# Side-chain recognition between a minibinder and a DUF2442 domain-containing protein

The target was a bacterial DUF2442 domain-containing protein.

Target sequence: MNISVNLDVSTLARTVRFEGERMIVILTDEREVSVPINWYPRLARATPQQRDNWRLIGDGEGIHWPDVDEDLPVAGILLGLKPPPTLAPKLH

Starting binder sequence: SDEELEKRKTQVMYLILKVFFRMKREMGKVLYDELFEAVKGIAKEFGFTLDEAFDLLIELIELLAENDPSHRKQLERMEELAKKIFKEFKKRQ

Modelled complex:
């Protein structure tokens, strides 16, 4: 594996875990970001099993939860962007 | 209040980011007219003018470029193209 290769990896997730009411995202650069699960209504309403059934997309640029059809861009988590209390559809 | 304005700005940027990410994931590219229509709709919902919402889109792109070195050049090019294409989008409004 290349030693100097990851010059541009600051916003890629490696793993996600849930502890109490918090979601913890571990980045490939070893930083950990902890955010409240309640920021994301679909995750807040999900069961623990549904929350644990996540997958990385775009080599860690995003996190997808198929059971609740949720995609979170990792950059948004890092920037502290939060959905409105009621997520309005944009296409209308 | 300044706190409520910042909250609305953050919520608008969140929704714009979700649109952007979904376009990339589903289509492999960003369609600027579709992005700007989405930005326009979000702006109306949150009480911003189209120009104000476009400024929030640019601010989001700049924040992403600052915090995502792996995509900095792509995001800088996107910012340049967005400004150019937005001028033409505005003429059609």
């Amino acid at each position: 594996m290349n030693i100097s290769v990851n010059l541009d990896v600051s916003t890629l997730a490696r793993t996600v875990r849930f502890e109490g009411e918090r979601m913890i995202v571990i980045l490939t650069d070893e930083r950990e970001v902890s955010v409240p699960i309640n920021w994301y209504p679909r995750l807040a309403r999900a069961t623990p099993q549904q929350r644990d059934n996540w997958r990385l997309i775009g080599d860690g640029e995003g996190i997808h939860w198929p059971d609740v059809d949720e995609d979170l861009p990792v950059a948004g988590i890092l920037l502290g962007l939060k959905p409105p209390p009621t997520l309005a559809p944009k296409l209308h | 209040s300044d706190e409520e304005l910042e909250k609305r700005k953050t919520q608008v940027m969140y929704l714009i980011l979700k649109v952007f990410f979904r376009m990339k994931r589903e289509m492999g590219k960003v369609l600027y007219d579709e992005l700007f229509e989405a930005v326009k709709g979000i702006a109306k919902e949150f009480g911003f003018t189209l120009d104000e919402a476009f400024d929030l889109l640019i601010e989001l792109i700049e924040l992403l470029a600052e915090n995502d070195p792996s995509h900095r050049k792509q995001l800088e090019r996107m910012e340049e193209l967005a400004k150019k294409i937005f001028k033409e989008f505005k003429k059609r409004q």

All structures and effects on binding described here were computed by a predictive model, and none was measured in a laboratory.

## Step 1. Phe46→Tyr

In this model, Phe46→Tyr appeared to leave the binder no better or worse at binding the target. The phenylalanine, in the binder's second helix, had rested against target Pro84, whereas the tyrosine only grazed it. The mutation kept the aromatic ring and added a hydroxyl that found no steady partner on the target. The starting design remained the running best.

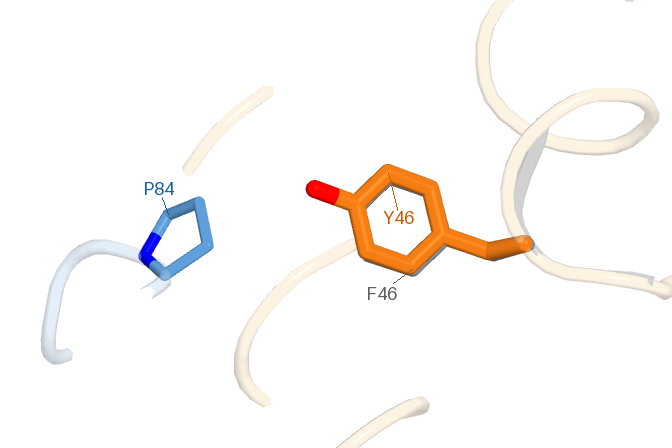
Phe46→Tyr beside target Pro84, with the old binder laid onto the new pose, the old side chain in gray, the new one in orange and the target residue in blue. In every panel, a dashed line is a polar contact in that particular model; some don't hold up in repeat predictions, and the text doesn't count them.

## Step 2. Leu15→Pro and Ile42→Val

When Leu15→Pro and Ile42→Val were tried together, predicted binding dropped sharply. Binder Leu15, in the first helix, had lain against target Pro84, while binder Ile42, in the second, had no lasting contact with the target. The variant could not be placed on the target with confidence. Proline lacks the amide hydrogen that a helix needs and was the likelier cause, although the two mutations were not separated. Both were discarded.

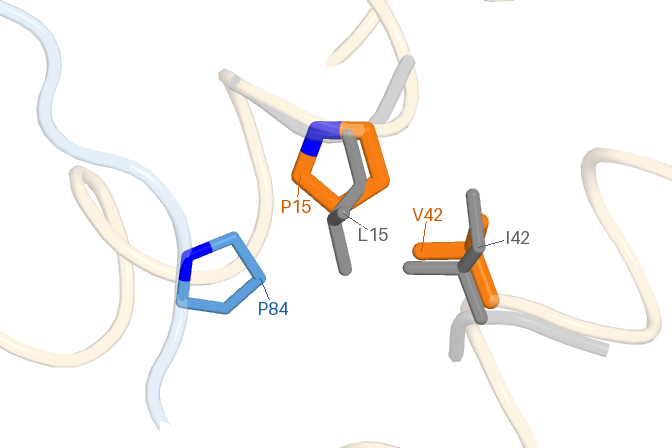
Leu15→Pro and Ile42→Val with target Pro84, the old binder superimposed on the new pose.

## Step 3. Leu75→Tyr

With Leu75→Tyr swapped in, the design ended up a far stronger predicted binder. The leucine, in the binder's fourth helix, had made no consistent contact with the target, but the tyrosine reached target Leu7. Contacts also appeared elsewhere: binder Lys24 met target Leu7, binder Leu31 met target Asn2, and binder Val30 formed a backbone-to-backbone hydrogen bond with target Val5.

The larger ring plausibly gave Leu7 a surface to settle on, helping the target's N-terminal segment to lie along the binder. This variant became the running best.

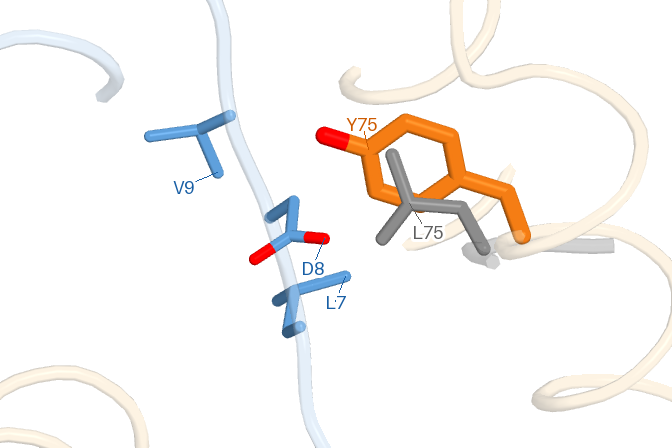
Leu75→Tyr with target Leu7, Asp8 and Val9, the old binder superimposed on the new pose.

## Step 4. Asn67→Leu

For Asn67→Leu, the computed affinity went up. The asparagine, in the binder's third helix, had touched target Leu78 and Leu79. Leucine kept these partners and added target Thr11 and Ala75, while binder Phe20 and Val30 gained contact with target Leu7. A hydrocarbon side chain probably suited this largely nonpolar patch better than an amide, which gives up favorable interactions with water when buried. The mutation was carried forward.

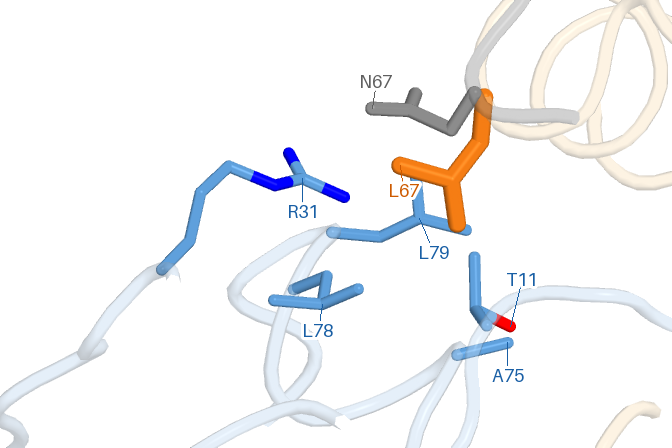
Asn67→Leu among target Thr11, Arg31, Ala75, Leu78 and Leu79.

## Step 5. Arg22→Thr and Leu63→Glu

All told, the variant with Arg22→Thr and Leu63→Glu was predicted to bind more weakly than the running best. Binder Arg22, in the first helix, had reached target His92, and the shorter threonine held no steady contact. In the third helix, binder Glu63 still met target Leu79, as the leucine had, but brought a negative charge beside it. Binder Val30 also lost touch with target Leu7. Either the lost reach or the new carboxylate could have been responsible, and neither mutation was kept.

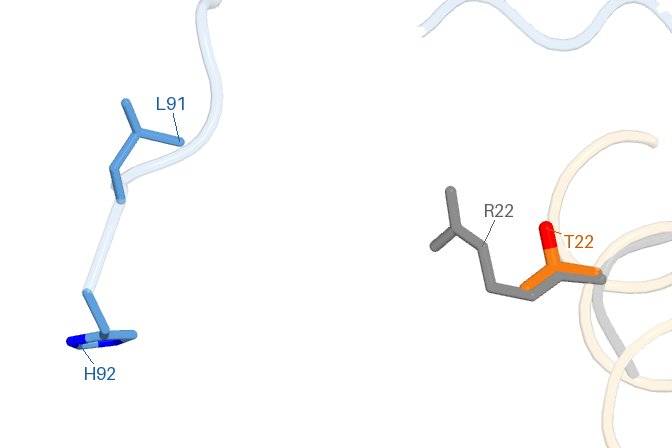
Arg22→Thr with target Leu91 and His92.

## Step 6. Arg25→Met

In this model, Arg25→Met appeared to leave the binder better at binding the target. The arginine, in the binder's first helix, had leaned on target Ile57 and formed a salt bridge with target Asp71. Methionine gave up the bridge and lay across target Ile57, Gly58 and Glu61. Elsewhere, binder Leu17 parted from target Ala75, and binder Val30 from target Leu7.

A salt bridge must repay the cost of stripping water from its charges, so a flexible nonpolar side chain may have been the better bargain here. Met25 joined the running best.

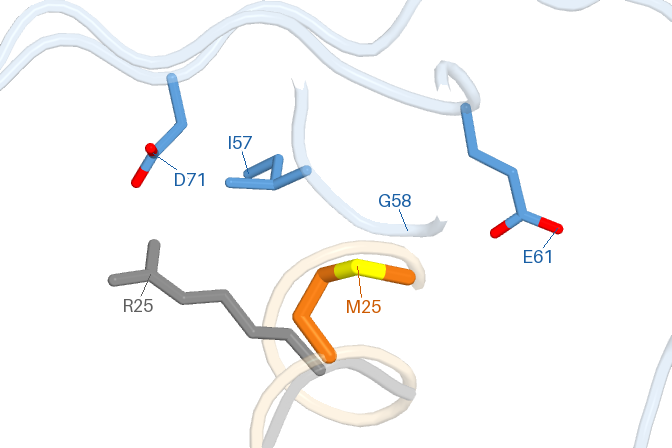
Arg25→Met with target Ile57, Gly58, Glu61 and Asp71.

## Step 7. Tyr14→Trp

When Tyr14→Trp was tried, modelled binding held steady. The tyrosine, in the binder's first helix, had covered target Leu81, Lys82, Pro83 and Pro84. Tryptophan let go of Pro84, kept the rest and extended to target Tyr40, Leu72, Pro73 and Gly76. The contacts did not explain why this broader footprint brought no gain. Tyr14 was retained.

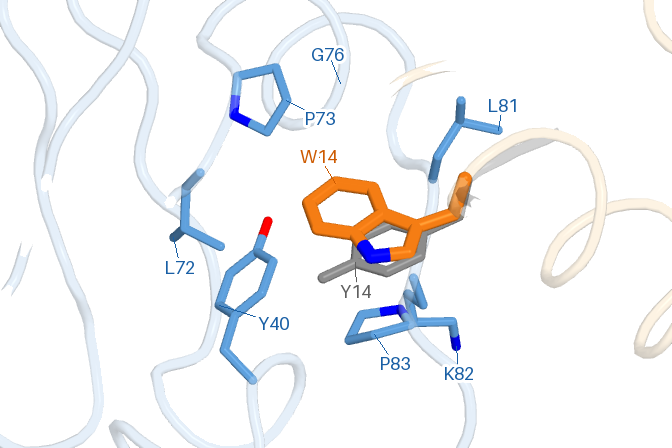
Tyr14→Trp among target Tyr40, Leu72, Pro73, Gly76, Leu81, Lys82 and Pro83.

## Step 8. Leu63→Arg

With Leu63→Arg swapped in, the design was expected to bind much like the running best. Arginine preserved this third-helix position's contact with target Leu79 and added a hydrogen bond to that residue's backbone. Binder Leu64 also closed on Leu79, while binder Gln74 lost its packing against target Asp8. The long aliphatic stem of arginine probably stood in for leucine, and the other shifts may have offset one another. The mutation was not adopted.

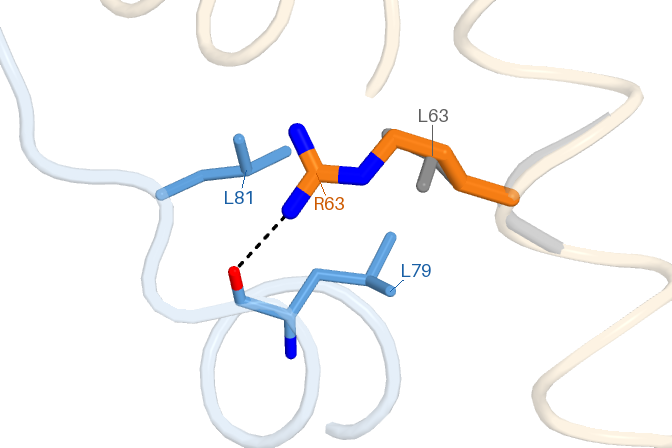
Leu63→Arg beside target Leu79 and Leu81.

## Step 9. Phe20→Ile and Tyr32→Leu

For Phe20→Ile combined with Tyr32→Leu, the computed affinity rose. Binder Phe20, in the first helix, had pressed against target Leu7, which the isoleucine only brushed. Binder Tyr32, in the second helix, had spanned target Ile3, Ser4 and Val5, whereas leucine touched only Ile3 and preserved the main-chain hydrogen bond to it. Binder Asp33 lost both its backbone hydrogen bond and its packing with target Asn2.

These thinner contacts did not account for the improvement. Smaller side chains may have fitted better within the binder, but neither mutation could be credited alone. Both were carried forward.

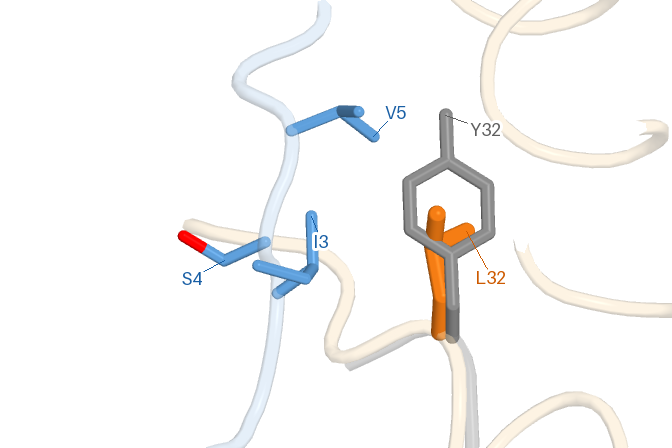
Tyr32→Leu alongside target Ile3, Ser4 and Val5.

## Step 10. Leu64→Pro

All told, the Leu64→Pro variant bound the target far more weakly in the prediction. The leucine, in the binder's third helix, had only skimmed target Ala75 and Leu79, and proline made no stable contact. More tellingly, binder Leu67, a turn away, lost target Thr11, Ala75 and Leu79, which suggested that proline had distorted the helix presenting it. New contacts from binder Ile20, Leu32 and Asp33 to the target's N-terminal segment did not compensate, and the mutation was discarded.

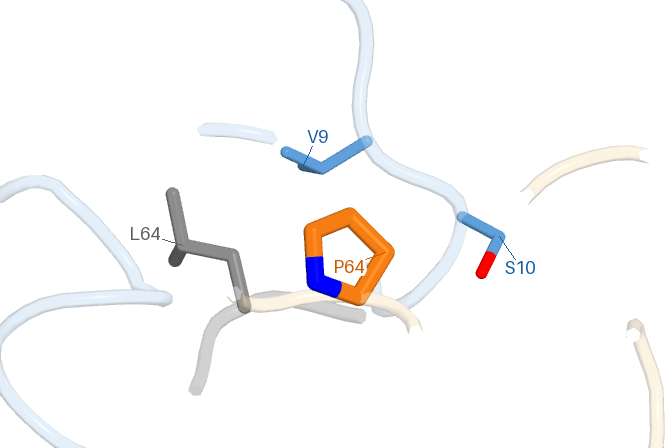
Leu64→Pro with target Val9 and Ser10, the old binder superimposed on the new pose.

## Step 11. Ser70→Ala

In this model, Ser70→Ala appeared to make no real difference to binding. The serine, in the loop before the binder's fourth helix, had hydrogen-bonded to target Ser10. Alanine, lacking the hydroxyl, made only glancing contact, while binder Asp68 gained contact with target Val9. The bond was perhaps worth little because water could replace it. The running best kept Ser70.

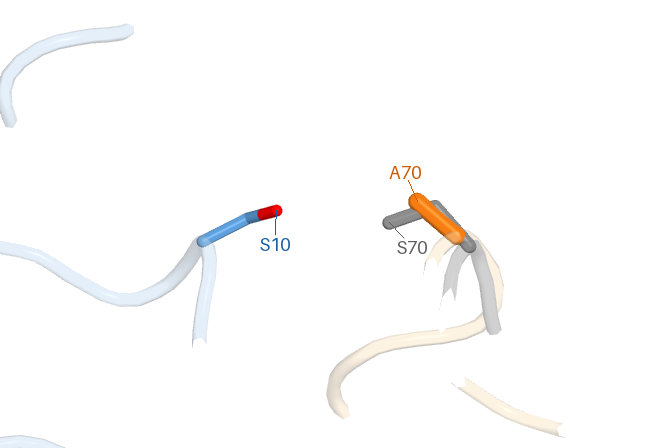
Ser70→Ala beside target Ser10.

## Step 12. Gln74→Arg

When Gln74→Arg was tried, predicted binding dropped. The glutamine, in the binder's fourth helix, had nestled against target Leu7 and Asp8 and hydrogen-bonded to the Asp8 backbone. Arginine exchanged all of this for a salt bridge with Asp8, and binder Leu67 lost target Thr11. A close fit to the main chain apparently held this segment better than a charge pair at the end of a long side chain. Gln74 stayed.

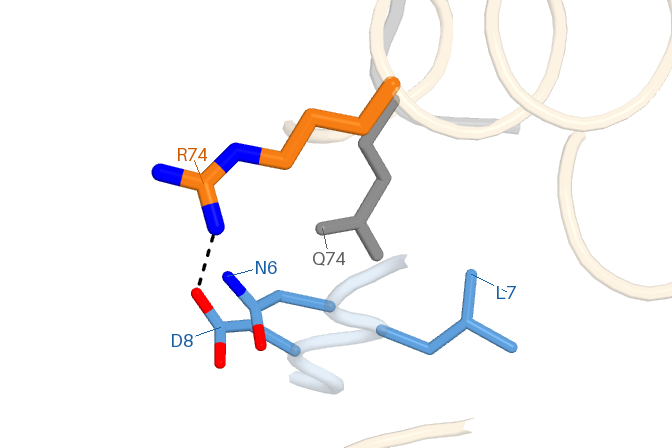
Gln74→Arg with target Asn6, Leu7 and Asp8.

## Step 13. Met78→Ile

With Met78→Ile swapped in, the design ended up level with the running best in predicted binding. The methionine, in the binder's fourth helix, had bridged target Val5 and Leu7, whereas the shorter, branched isoleucine reached only Val5. Binder Leu32 gained contact with target Val5, and binder Leu64 with target Leu79, possibly balancing the loss. Met78 was retained.

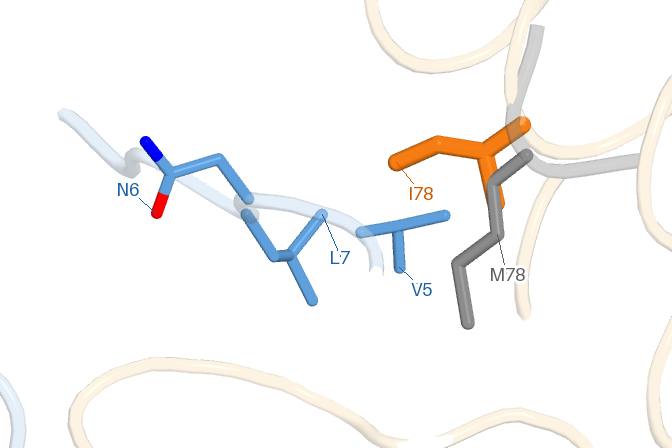
Met78→Ile with target Val5, Asn6 and Leu7.

## Step 14. Asp33→Lys and Leu60→Tyr

For Asp33→Lys together with Leu60→Tyr, the computed affinity went down. Binder Asp33, in the second helix, had lightly touched target Met1 and Asn2, and lysine grazed only Asn2. Binder Leu60, in the third helix, had lain at the fringe of target Leu79 and Leu81, and tyrosine met Leu79 more fully. Binder Gln74 also gained target Asn6, and binder Tyr75 hydrogen-bonded to the backbone of target Asp8.

These contacts left the decline unexplained, although the charge reversal or crowding by the new ring could have contributed. Neither mutation was kept.

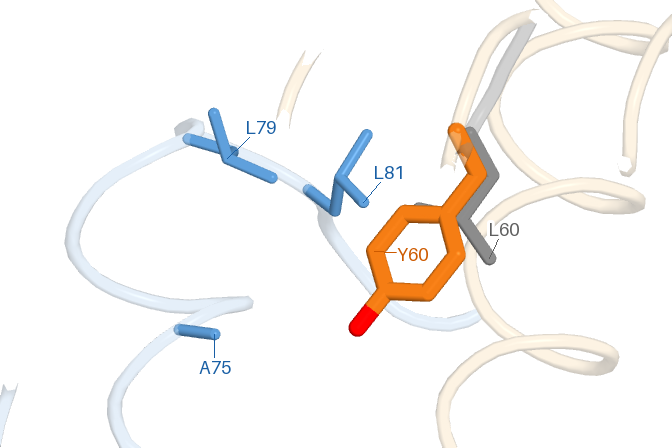
Leu60→Tyr with target Ala75, Leu79 and Leu81.

## Step 15. Val30→Lys

All told, the Val30→Lys variant was predicted to bind far more weakly. The valine, in the loop after the binder's first helix, had both rested against target Val5 and paired with its backbone. With lysine, no reliable arrangement of the complex emerged. A long, charged side chain was presumably ill suited to this nonpolar site and may have disrupted the backbone pairing as well. The running best was unchanged.

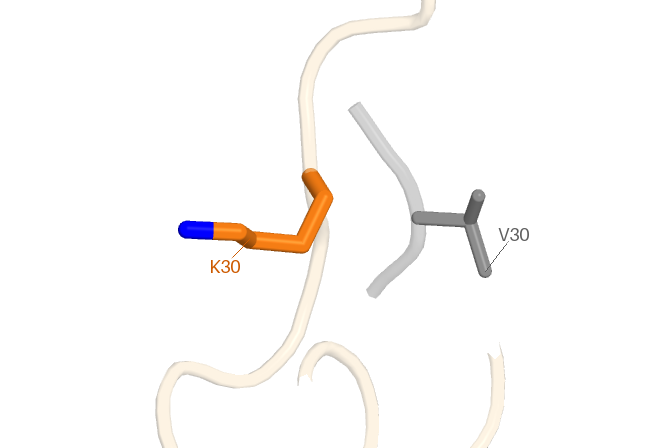
Val30→Lys with the old binder superimposed on the new pose and no target residue near enough to be drawn.

## Step 16. Val30→Ile

In this model, Val30→Ile appeared to leave binding about where it was. Isoleucine preserved the loop's backbone hydrogen bond with target Val5, although its packing shifted from Val5 to target Leu7. Binder Arg22 gained a salt bridge with target Asp71, and binder Leu32 gained a backbone hydrogen bond to target Asn2 and contact with Val5, without net benefit. Set beside the lysine result, this suggested that a branched, nonpolar side chain suited the position. Val30 stayed.

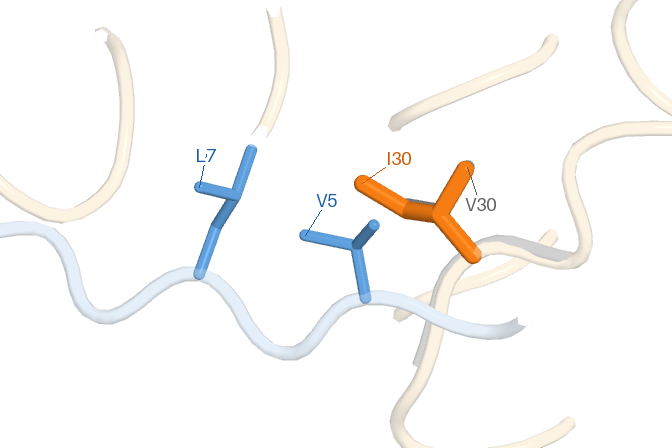
Val30→Ile with target Val5 and Leu7.

## Step 17. Lys29→Thr

When Lys29→Thr was tried, binding held steady according to the model. Both residues at this binder loop position touched target Ser4, and threonine added hydrogen bonds to target Asn6 and the backbone of target Val5. Binder Asp33 gained packing and a backbone hydrogen bond with target Asn2, while binder Leu32 took over the packing against Val5 from binder Val30. The new polar bonds may merely have replaced bonds to water. The mutation was not carried forward.

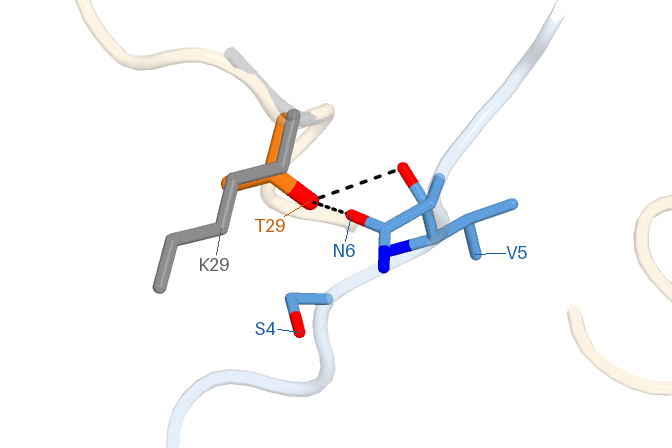
Lys29→Thr alongside target Ser4, Val5 and Asn6.

## Step 18. Glu34→Gln

With Glu34→Gln swapped in, the design was predicted to bind about as well as the running best. The glutamate, in the binder's second helix, had made only marginal contact with target Asn2, and glutamine had no regular partner. The charge seemed to matter little at this edge of the interface, and Glu34 was retained.

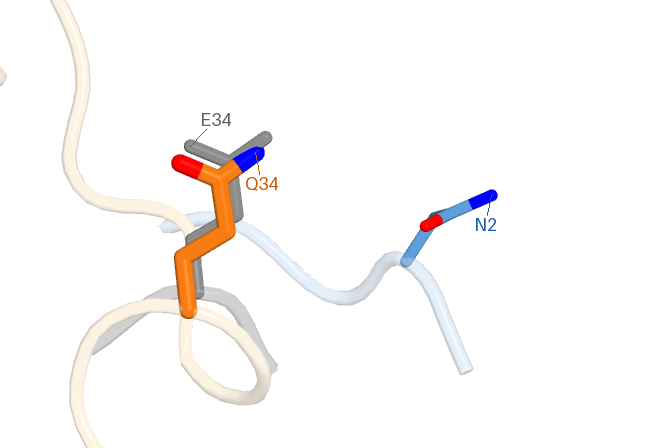
Glu34→Gln near target Asn2.

## The overall best design and what the target favored

The highest-ranked design carried Phe20→Ile, Arg25→Met, Tyr32→Leu, Asn67→Leu and Leu75→Tyr. It was predicted to bind far better than the starting design, and its interface was modelled with confidence.

Final binder sequence: SDEELEKRKTQVMYLILKVIFRMKMEMGKVLLDELFEAVKGIAKEFGFTLDEAFDLLIELIELLAELDPSHRKQYERMEELAKKIFKEFKKRQ

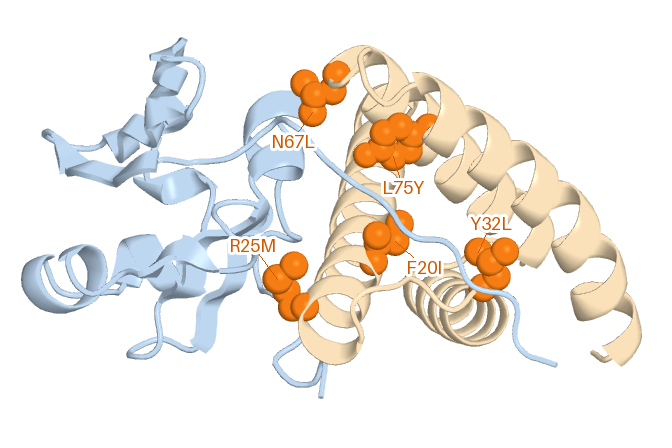
The whole final complex, with the target in pale blue, the binder in pale orange and the side chains that differ from the start as orange spheres.

The predictions favored a binder that cradled the target's N-terminal segment. Binder Val30 and Leu32 paired with the backbone of target Val5 and Ile3, while binder Tyr75, Met78, Leu81 and Ile85 supplied a largely nonpolar bed for target Leu7, Val5 and Ile3. The favored choices were tyrosine over leucine at binder position 75, valine or isoleucine at 30, methionine or isoleucine at 78, and glutamine over arginine at 74. Aliphatic residues at 20 and 32 outranked the aromatic ones as a pair.

Elsewhere, the predictions favored leucine at binder position 67, against target Ala75, Leu78 and Leu79, and methionine at 25, against target Ile57 and Gly58. Either tyrosine or tryptophan served at 14, over target Leu81 to Pro83. Binder Phe21 against target Ile57 and Pro73, and the salt bridges from binder Lys18 and Lys24 to target Glu70 and Glu61, also belonged to the interface but were never varied.

The predictions argued against proline in the interface helices and lysine at binder position 30, and against the combinations Thr22 with Glu63 and Lys33 with Tyr60. Added salt bridges, hydrogen bonds and bulk did not reliably raise predicted affinity. What the model favored was well-fitted, largely nonpolar side chains on intact helices, with the backbone pairing preserved.